# Side-chain replacements in a nanobody against a bacterial MoaD family protein

Target, a bacterial MoaD family protein: MLIKYFADVRQLSGCEDQPWTKAAPTLRELLEGLGAQHGAGFRERVFSGQELSPTIIILVNGHHVAHLQGLQTKLGPEDTVAIFPMVAGG

Starting nanobody: QVQLQESGGGLVQPGGSLRLSCAASGRLSSVYLGSWFRQAPGKEREFVAVAGPGGDAAFYADSVQGRFTVSRDDAKNTVYLQMNSLKPEDTAVYYCAIYNRVGPYDWYKYWGQGTQVTVSA

Modelled complex:
């Protein structure tokens, strides 16, 4: 699958686009894997406790995960996941 | 509460350009996503493009990357899709979709009625 990062999330990932070939059956598992790779700063940006941070927007194939299954959203190898902040600079 | 009206569709030759507009009636929050989907005959609706808050975060389907540009004019509550280098395979009904944030984890999704784009010689 392909991960796309924007704004300050891109700074924490160190890249704009990232292929992900490791097992990630759900969005939670994907984000945990990305946090392990990119470090605690990334993890703390994306998670608030056990939930998605309320200041992070995630789209799966252009669909906002709030209209899917949130962190339980199932992912496949052909999916594209976009991660960006709720506001640009504010 | 929020209603969307698409315009700008039509018939165009291959290689041509069209600009779609999506005007929102009602009040959008300061944080919303403006997006475009399309549906060709006999196919499922597919993602085309999305403009995030502030207009700096734009994301495109691979099939339109480099040819289409999504943008927003927040003063007019309007989302745009500039479509260049159009191909017959771009023929579809194009739908505007807006995700409007109404709470920390709560987003309402609104759809327009669609506008037909036909690309043929």
């Amino acid at each position: 699958m392909l991960i796309k990062y924007f704004a300050d999330v891109r700074q924490l990932s160190g890249c704009e686009d990232q292929p992900w070939t490791k097992a990630a059956p759900t969005l939670r598992e994907l984000l945990e894997g990305l946090g392990a790779q990119h470090g605690a700063g990334f993890r703390e940006r994306v998670f608030s406790g056990q939930e998605l941070s309320p200041t992070i927007i995630i789209l799966v194939n252009g669909h906002h995960v709030a209209h899917l299954q949130g962190l339980q959203t199932k992912l496949g190898p052909e999916d594209t996941v976009a991660i960006f902040p709720m506001v640009a600079g504010g | 509460q929020v209603q969307l009206q698409e315009s700008g569709g039509g018939l165009v030759q291959p290689g041509g350009s069209l600009r779609l507009s999506c005007a929102a009636s009602g009040r959008l929050s300061s944080v919303y996503l403006g997006s475009w989907f399309r549906q060709a005959p006999g196919k499922e609706r597919e993602f085309v493009a999305v403009a995030g808050p502030g207009g700096d975060a734009a994301f495109y389907a691979d099939s339109v990357q480099g040819r289409f540009t999504v943008s927003r004019d927040d003063a007019k509550n309007t989302v745009y899709l500039q479509m260049n280098s159009l191909k017959p395979e771009d023929t579809a009904v194009y739908y505007c979709a807006i995700y409007n944030r109404v709470g920390p984890y709560d987003w309402y999704k609104y759809w327009g009625q669609g506008t037909q784009v036909t690309v043929s010689a």

The site covered a face of the target's strands (including K4, F6, I57, L59, T80, A82 and F84), the neighbouring loops (including P54, N61 to H64 and M86), and helical A66 and H67. Much of it was hydrophobic, with histidines forming a polar patch. The nanobody met the strands mainly through CDR2, the histidines mainly through CDR3, and target N61 to H63 through framework F37 and F47.

All structures and binding outcomes here came from a model, and none was measured. Residues are numbered sequentially along each chain, without an antibody numbering scheme. Replacements were always in the nanobody, and each step was compared with the working design, the best up to that point.

## Step 1: P53→W and Y105→N

With P53→W in CDR2 and Y105→N in CDR3, the nanobody was predicted to bind worse. Tryptophan reached the same target residues as proline, I57 and M86. Tyrosine had hydrogen-bonded to the backbone of target L52 and packed against target P54, whereas asparagine only grazed target P54 and A66. Either replacement could have been responsible.

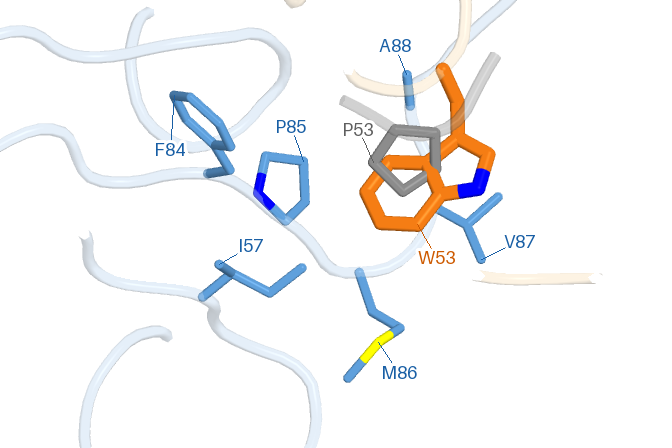
P53→W near target I57 and M86, with the old side chain gray, the new one orange and target residues blue. In every panel, a dashed line is a polar contact in that particular model; the text counts only contacts that most of the models share.

## Step 2: V31→D and K109→D

V31→D in CDR1 with K109→D in CDR3 made binding much less likely, by the model. No reliable complex emerged. Valine had rested on target M86 and lysine on target H67. A carboxylate is a poor partner for methionine, though the two effects could not be separated.

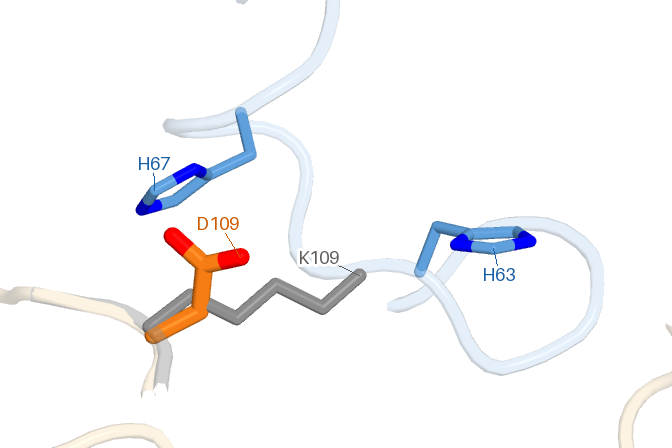
K109→D beside target H63 and H67, overlaid on the working design's pose.

## Step 3: P53→V

P53→V left predicted binding about the same. Valine kept the contact with target M86 and gave up target I57, suggesting that another small hydrophobic residue could serve here. Proline stayed in the working design.

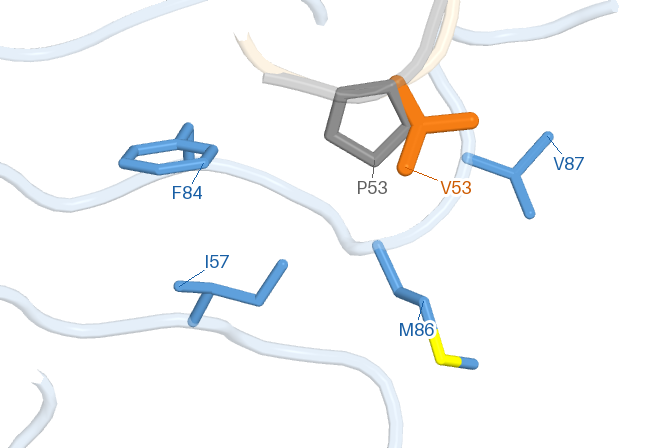
P53→V near target I57 and M86.

## Step 4: V50→R and K109→L

The variant with V50→R in CDR2 and K109→L was predicted to bind far worse. The model could not place it confidently. Valine had packed against target L59, a hydrophobic spot that may have lacked room for arginine, while leucine removed a charged group beside target H67.

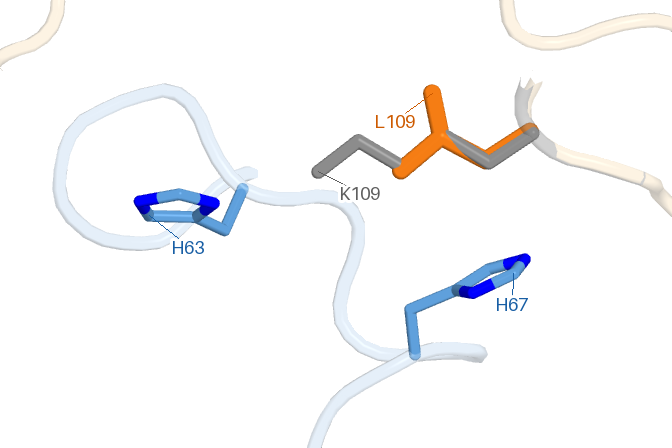
K109→L beside target H63 and H67, overlaid on the working design's pose.

## Step 5: L33→W and Y99→T

Predicted binding fell sharply with L33→W in CDR1 and Y99→T in CDR3. There was no trustworthy pose to inspect. Tryptophan may have crowded target I57, where leucine had sat. Threonine may have been too short to stand in for tyrosine, which had packed on target H64 and H67 and hydrogen-bonded to the H64 backbone.

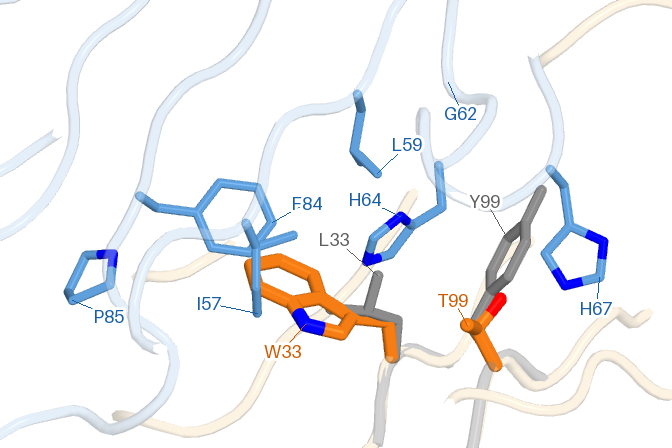
L33→W and Y99→T near target I57, H64 and H67, overlaid on the working design's pose.

## Step 6: V50→L and K109→F

Pairing V50→L with K109→F also gave a nanobody predicted to bind much worse. Its placement was uncertain. Leucine preserved the hydrophobic chemistry facing target L59 but added bulk, and phenylalanine put an uncharged ring by target H67. Both replacements of V50 had come with one at position 109, so neither position could be blamed alone.

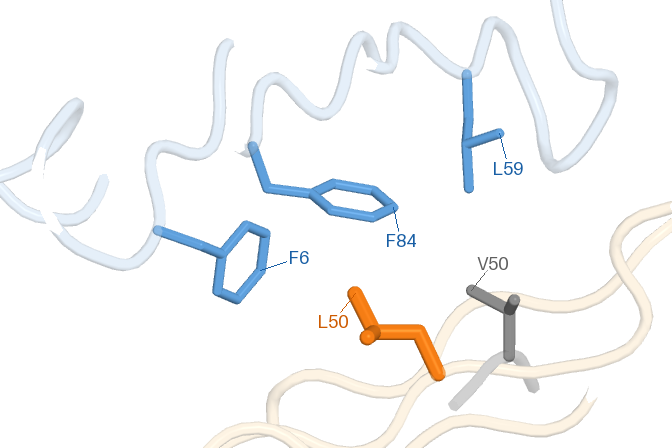
V50→L near target F6, L59 and F84.

## Step 7: V31→Y and P104→V

By the model, V31→Y with P104→V in CDR3 was about as likely to bind as the working design. Tyrosine kept target M86 and also reached target V87. Valine packed against target P54, which proline had only brushed. The extra contact brought no evident gain, and neither replacement was kept.

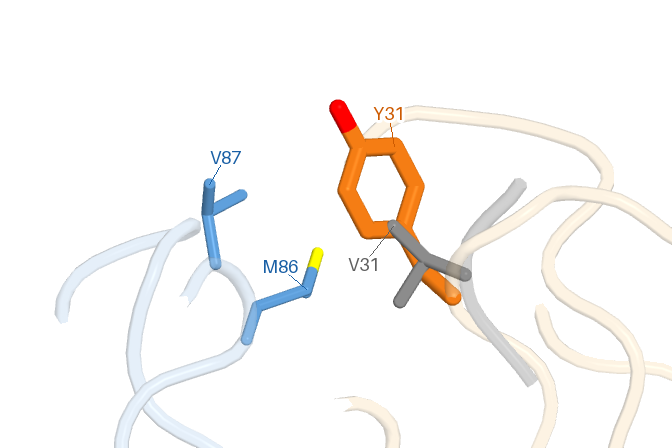
V31→Y beside target M86 and V87.

## Step 8: P104→M and W107→Y

P104→M and W107→Y, both in CDR3, were together predicted to weaken binding. Tryptophan had spanned target I57, H64, A66 and M86 and hydrogen-bonded to H64. Tyrosine retained only packing on target H64 and the backbone hydrogen bond to target H67, and nanobody P53 lost target I57. Methionine did pack on target P54, so the smaller ring at 107 seemed the likelier cause.

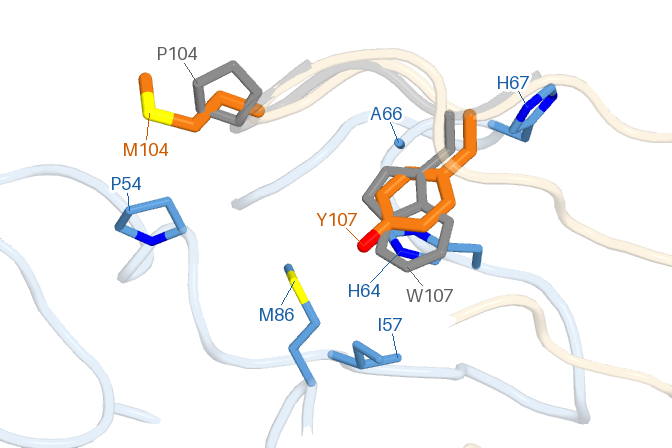
W107→Y and P104→M with target P54, I57, H64, A66, H67 and M86.

## Step 9: Y99→D and K109→E

The nanobody carrying Y99→D and K109→E was predicted to bind better. Where tyrosine had bonded to the backbone of target H64, aspartate hydrogen-bonded to both target H64 and H67. Glutamate packed on target H67 as lysine had. Nanobody L33 gained target H64, while nanobody W107 lost its hydrogen bonds to the histidines.

Carboxylates accept hydrogen bonds from histidine and attract it when it is protonated, which plausibly suited this patch. Both replacements entered the working design, with their separate contributions unresolved.

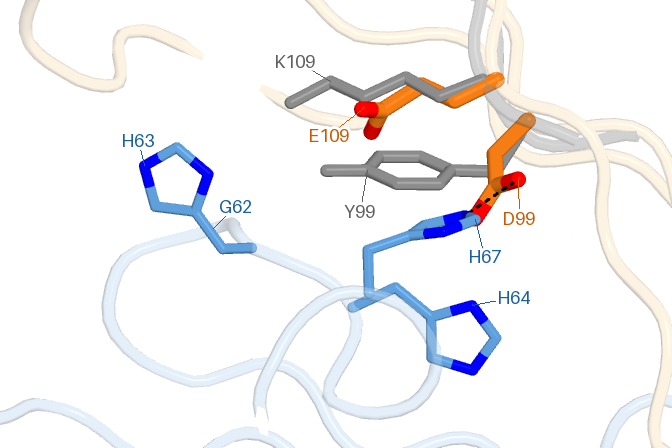
Y99→D and K109→E beside target H63, H64 and H67.

## Step 10: A58→F and Y105→W

A58→F in CDR2 with Y105→W made no real difference to predicted binding. Phenylalanine, like alanine, only skimmed target F6. Tryptophan kept target P54 but lost the hydrogen bond to target L52, which therefore looked dispensable. The pair was set aside.

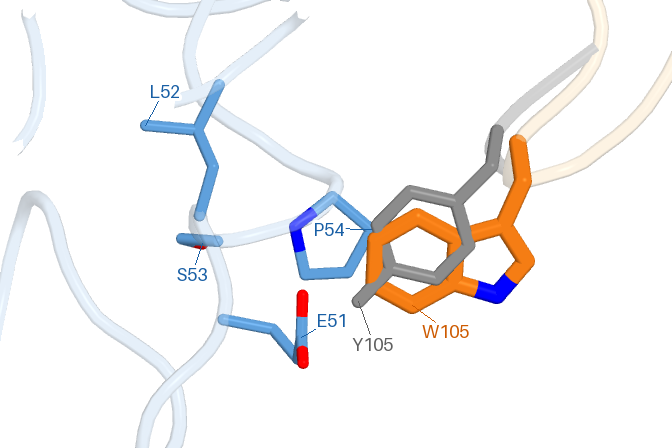
Y105→W near target L52 and P54.

## Step 11: L33→D

On its own, L33→D made the nanobody far less likely to bind, by the model. No confident complex was obtained. Leucine had been nestled among target I57, H64 and F84, and burying a charge there was probably costly. A neighbouring histidine was evidently not enough to make an acid welcome.

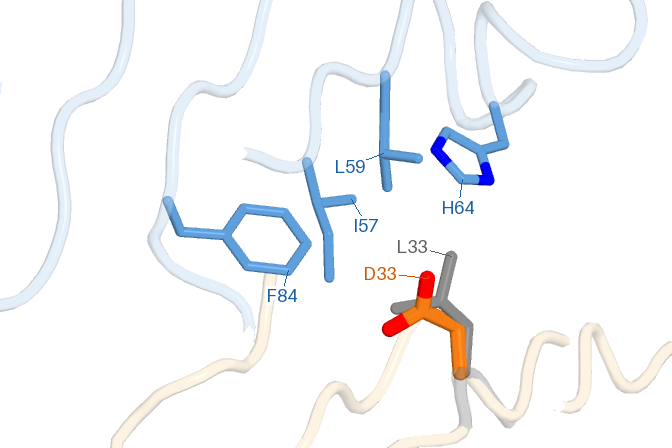
L33→D among target I57, H64 and F84, overlaid on the working design's pose.

## Step 12: D56→N and D99→G

With D56→N in CDR2 and D99→G, predicted binding was much worse. Position 56 grazed target F6 before and after, but glycine lost the hydrogen bonds to target H64 and H67 and made no stable contact. Nanobody W107 recovered its bonds to those histidines and nanobody A57 gained target F6, without making up the loss. This pointed to D99 as an important partner for the histidines.

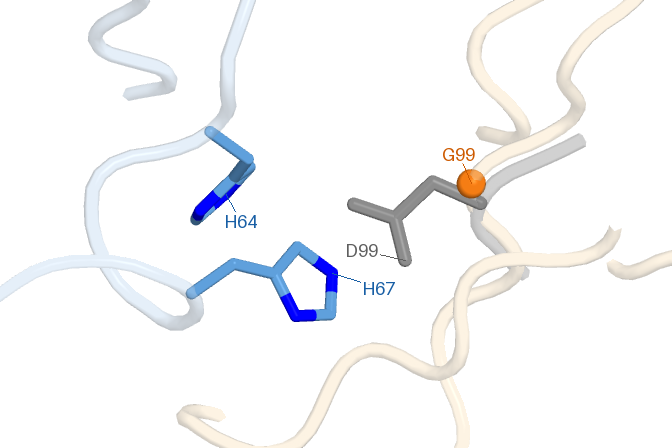
D99→G beside target H64 and H67.

## Step 13: F59→L and Y105→L

The model rated F59→L in CDR2 with Y105→L about as likely to bind as before. Phenylalanine had touched target K4, F6 and A82, and its replacement kept only K4. Leucine at 105 held target P54 without the bond to target L52. The contacts did not explain why these losses cost so little, and the working design was unchanged.

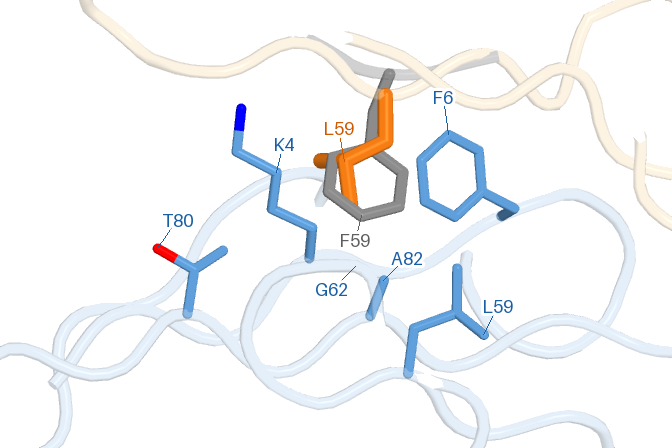
F59→L near target K4, F6 and A82.

## Step 14: L33→I and G55→W

Predicted binding held steady after L33→I and, in CDR2, G55→W. Isoleucine kept target I57 and H64 but not F84, and nanobody F59 lost target F6. Position 55 had no lasting target contact with either residue. An aliphatic side chain of leucine's size apparently sufficed at 33, but neither replacement was adopted.

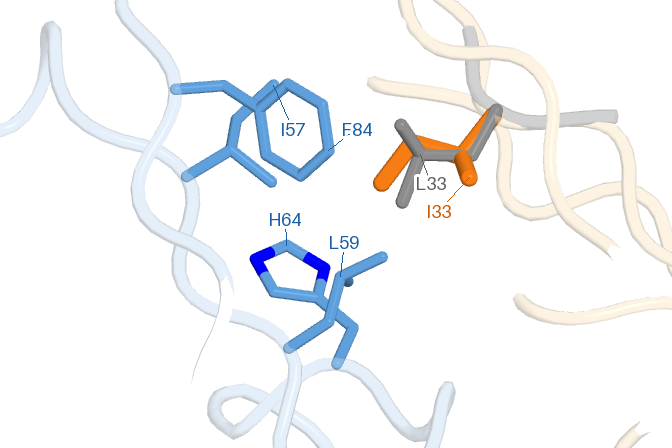
L33→I near target I57, H64 and F84.

## Step 15: A57→I

A57→I in CDR2 was predicted to bind better. Alanine had scarcely reached target F84, whereas isoleucine packed against target F6, F84 and P85. The larger hydrophobic side chain probably filled unused space against these rings. As the only change, it could be credited with the gain, and it joined the working design.

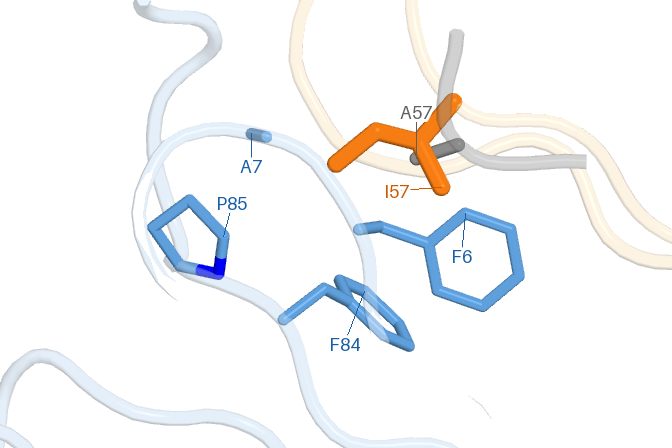
A57→I near target F6, F84 and P85.

## Step 16: L33→K and P104→I

Combining L33→K with P104→I left the nanobody much less likely to bind, by the model. Its pose could not be resolved with confidence. Proline had only brushed target P54, and the similar valine had been tolerated at 104. Suspicion fell on lysine, which, like aspartate, brought a charge to the spot beside target I57 and F84.

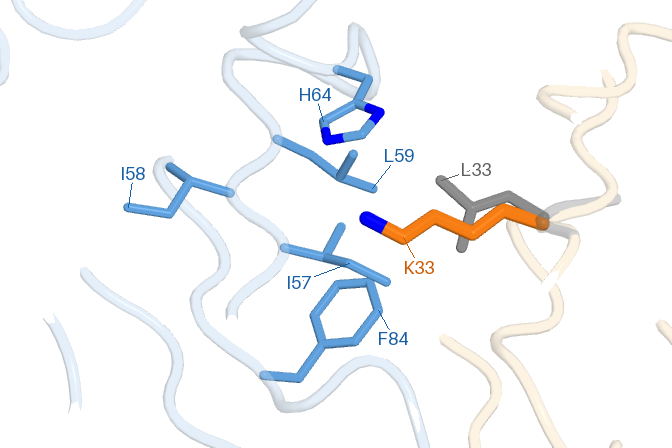
L33→K near target I57, H64 and F84, overlaid on the working design's pose.

## Step 17: R101→K and Y105→T

R101→K and Y105→T, both in CDR3, were predicted to bind about as well as the working design. Lysine lay against target M86 as arginine had, presumably through its long aliphatic stem. Threonine lost the bond to target L52 and hardly reached target P54, further suggesting that position 105 contributed little. Neither was retained.

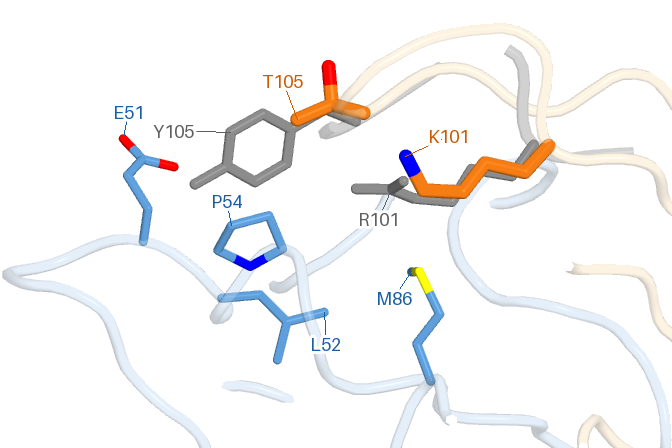
Y105→T and R101→K with target L52, P54 and M86.

## Step 18: F59→M and R101→I

A large drop in predicted binding followed F59→M with R101→I. Methionine traded target F6 for K4 while keeping A82, and isoleucine still touched target M86. Elsewhere, nanobody L33 lost target H64 and nanobody P53 lost target I57 and M86, although nanobody V31 gained target V87 and nanobody W107 gained target M86.

Since leucine had been tolerated at 59, the branched residue at 101 may have shifted the loops, but that was not tested alone.

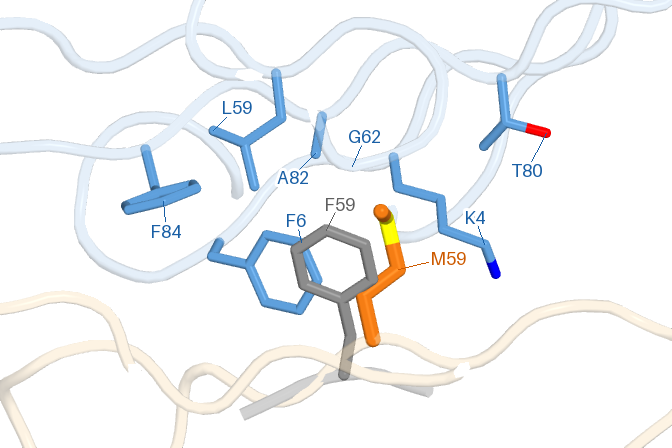
F59→M near target K4, F6 and A82.

## Step 19: A58→L and F59→W

With A58→L and F59→W, the nanobody was more likely to bind, by the model. Leucine still only skimmed target F6. Tryptophan kept phenylalanine's contacts with target F6 and A82 and extended to target K4, L59, G62 and T80. Its broad ring probably covered the strand face more fully, though it was never tried without A58→L. Both replacements were kept.

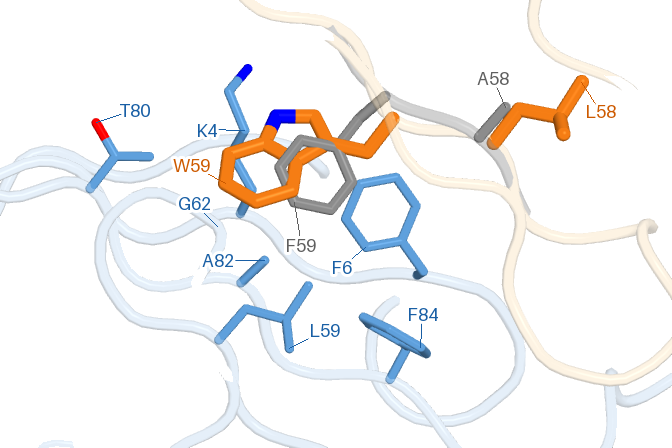
F59→W and A58→L with target K4, F6, L59, G62, T80 and A82.

## The resulting design

The best design overall came from step 19 and carried A57→I, A58→L, F59→W, Y99→D and K109→E. It was predicted to bind far better than the starting nanobody, with a confidently modelled interface.

Final nanobody: QVQLQESGGGLVQPGGSLRLSCAASGRLSSVYLGSWFRQAPGKEREFVAVAGPGGDILWYADSVQGRFTVSRDDAKNTVYLQMNSLKPEDTAVYYCAIDNRVGPYDWYEYWGQGTQVTVSA

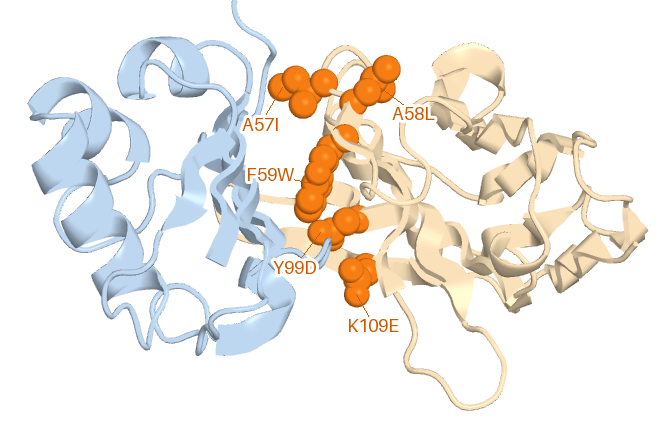
The whole final complex, with the target pale blue, the nanobody pale orange and side chains that differ from the start as orange spheres.

## What this target wants from a binder

The predictions favored hydrophobic coverage of the strands and acidic partners for the histidines. On the strands, that meant isoleucine at nanobody 57 against target F6, F84 and P85, and tryptophan at nanobody 59, reaching from target K4 to G62. At target H64 and H67, it meant a hydrogen-bonding aspartate at nanobody 99, accompanied by glutamate at 109.

Between these patches, the model favored leucine or isoleucine at nanobody 33 against target I57, and tryptophan at 107 spanning target I57, H64, A66 and M86. Target M86 was also suited by proline or valine at nanobody 53 and arginine or lysine at 101. Nanobody V50 was best left against target L59, with the caveat that it was never changed alone. Framework F37 and F47 covered target N61 to H63 but went untested.

The clearest thing to avoid was a charge at nanobody 33. Paired replacements also cautioned against tryptophan at 33, very short side chains at 99, a smaller ring at 107, isoleucine at 101 and aspartate at 31. Extra bulk at nanobody 31, 55, 104 or 105 brought no predicted gain in the combinations tried.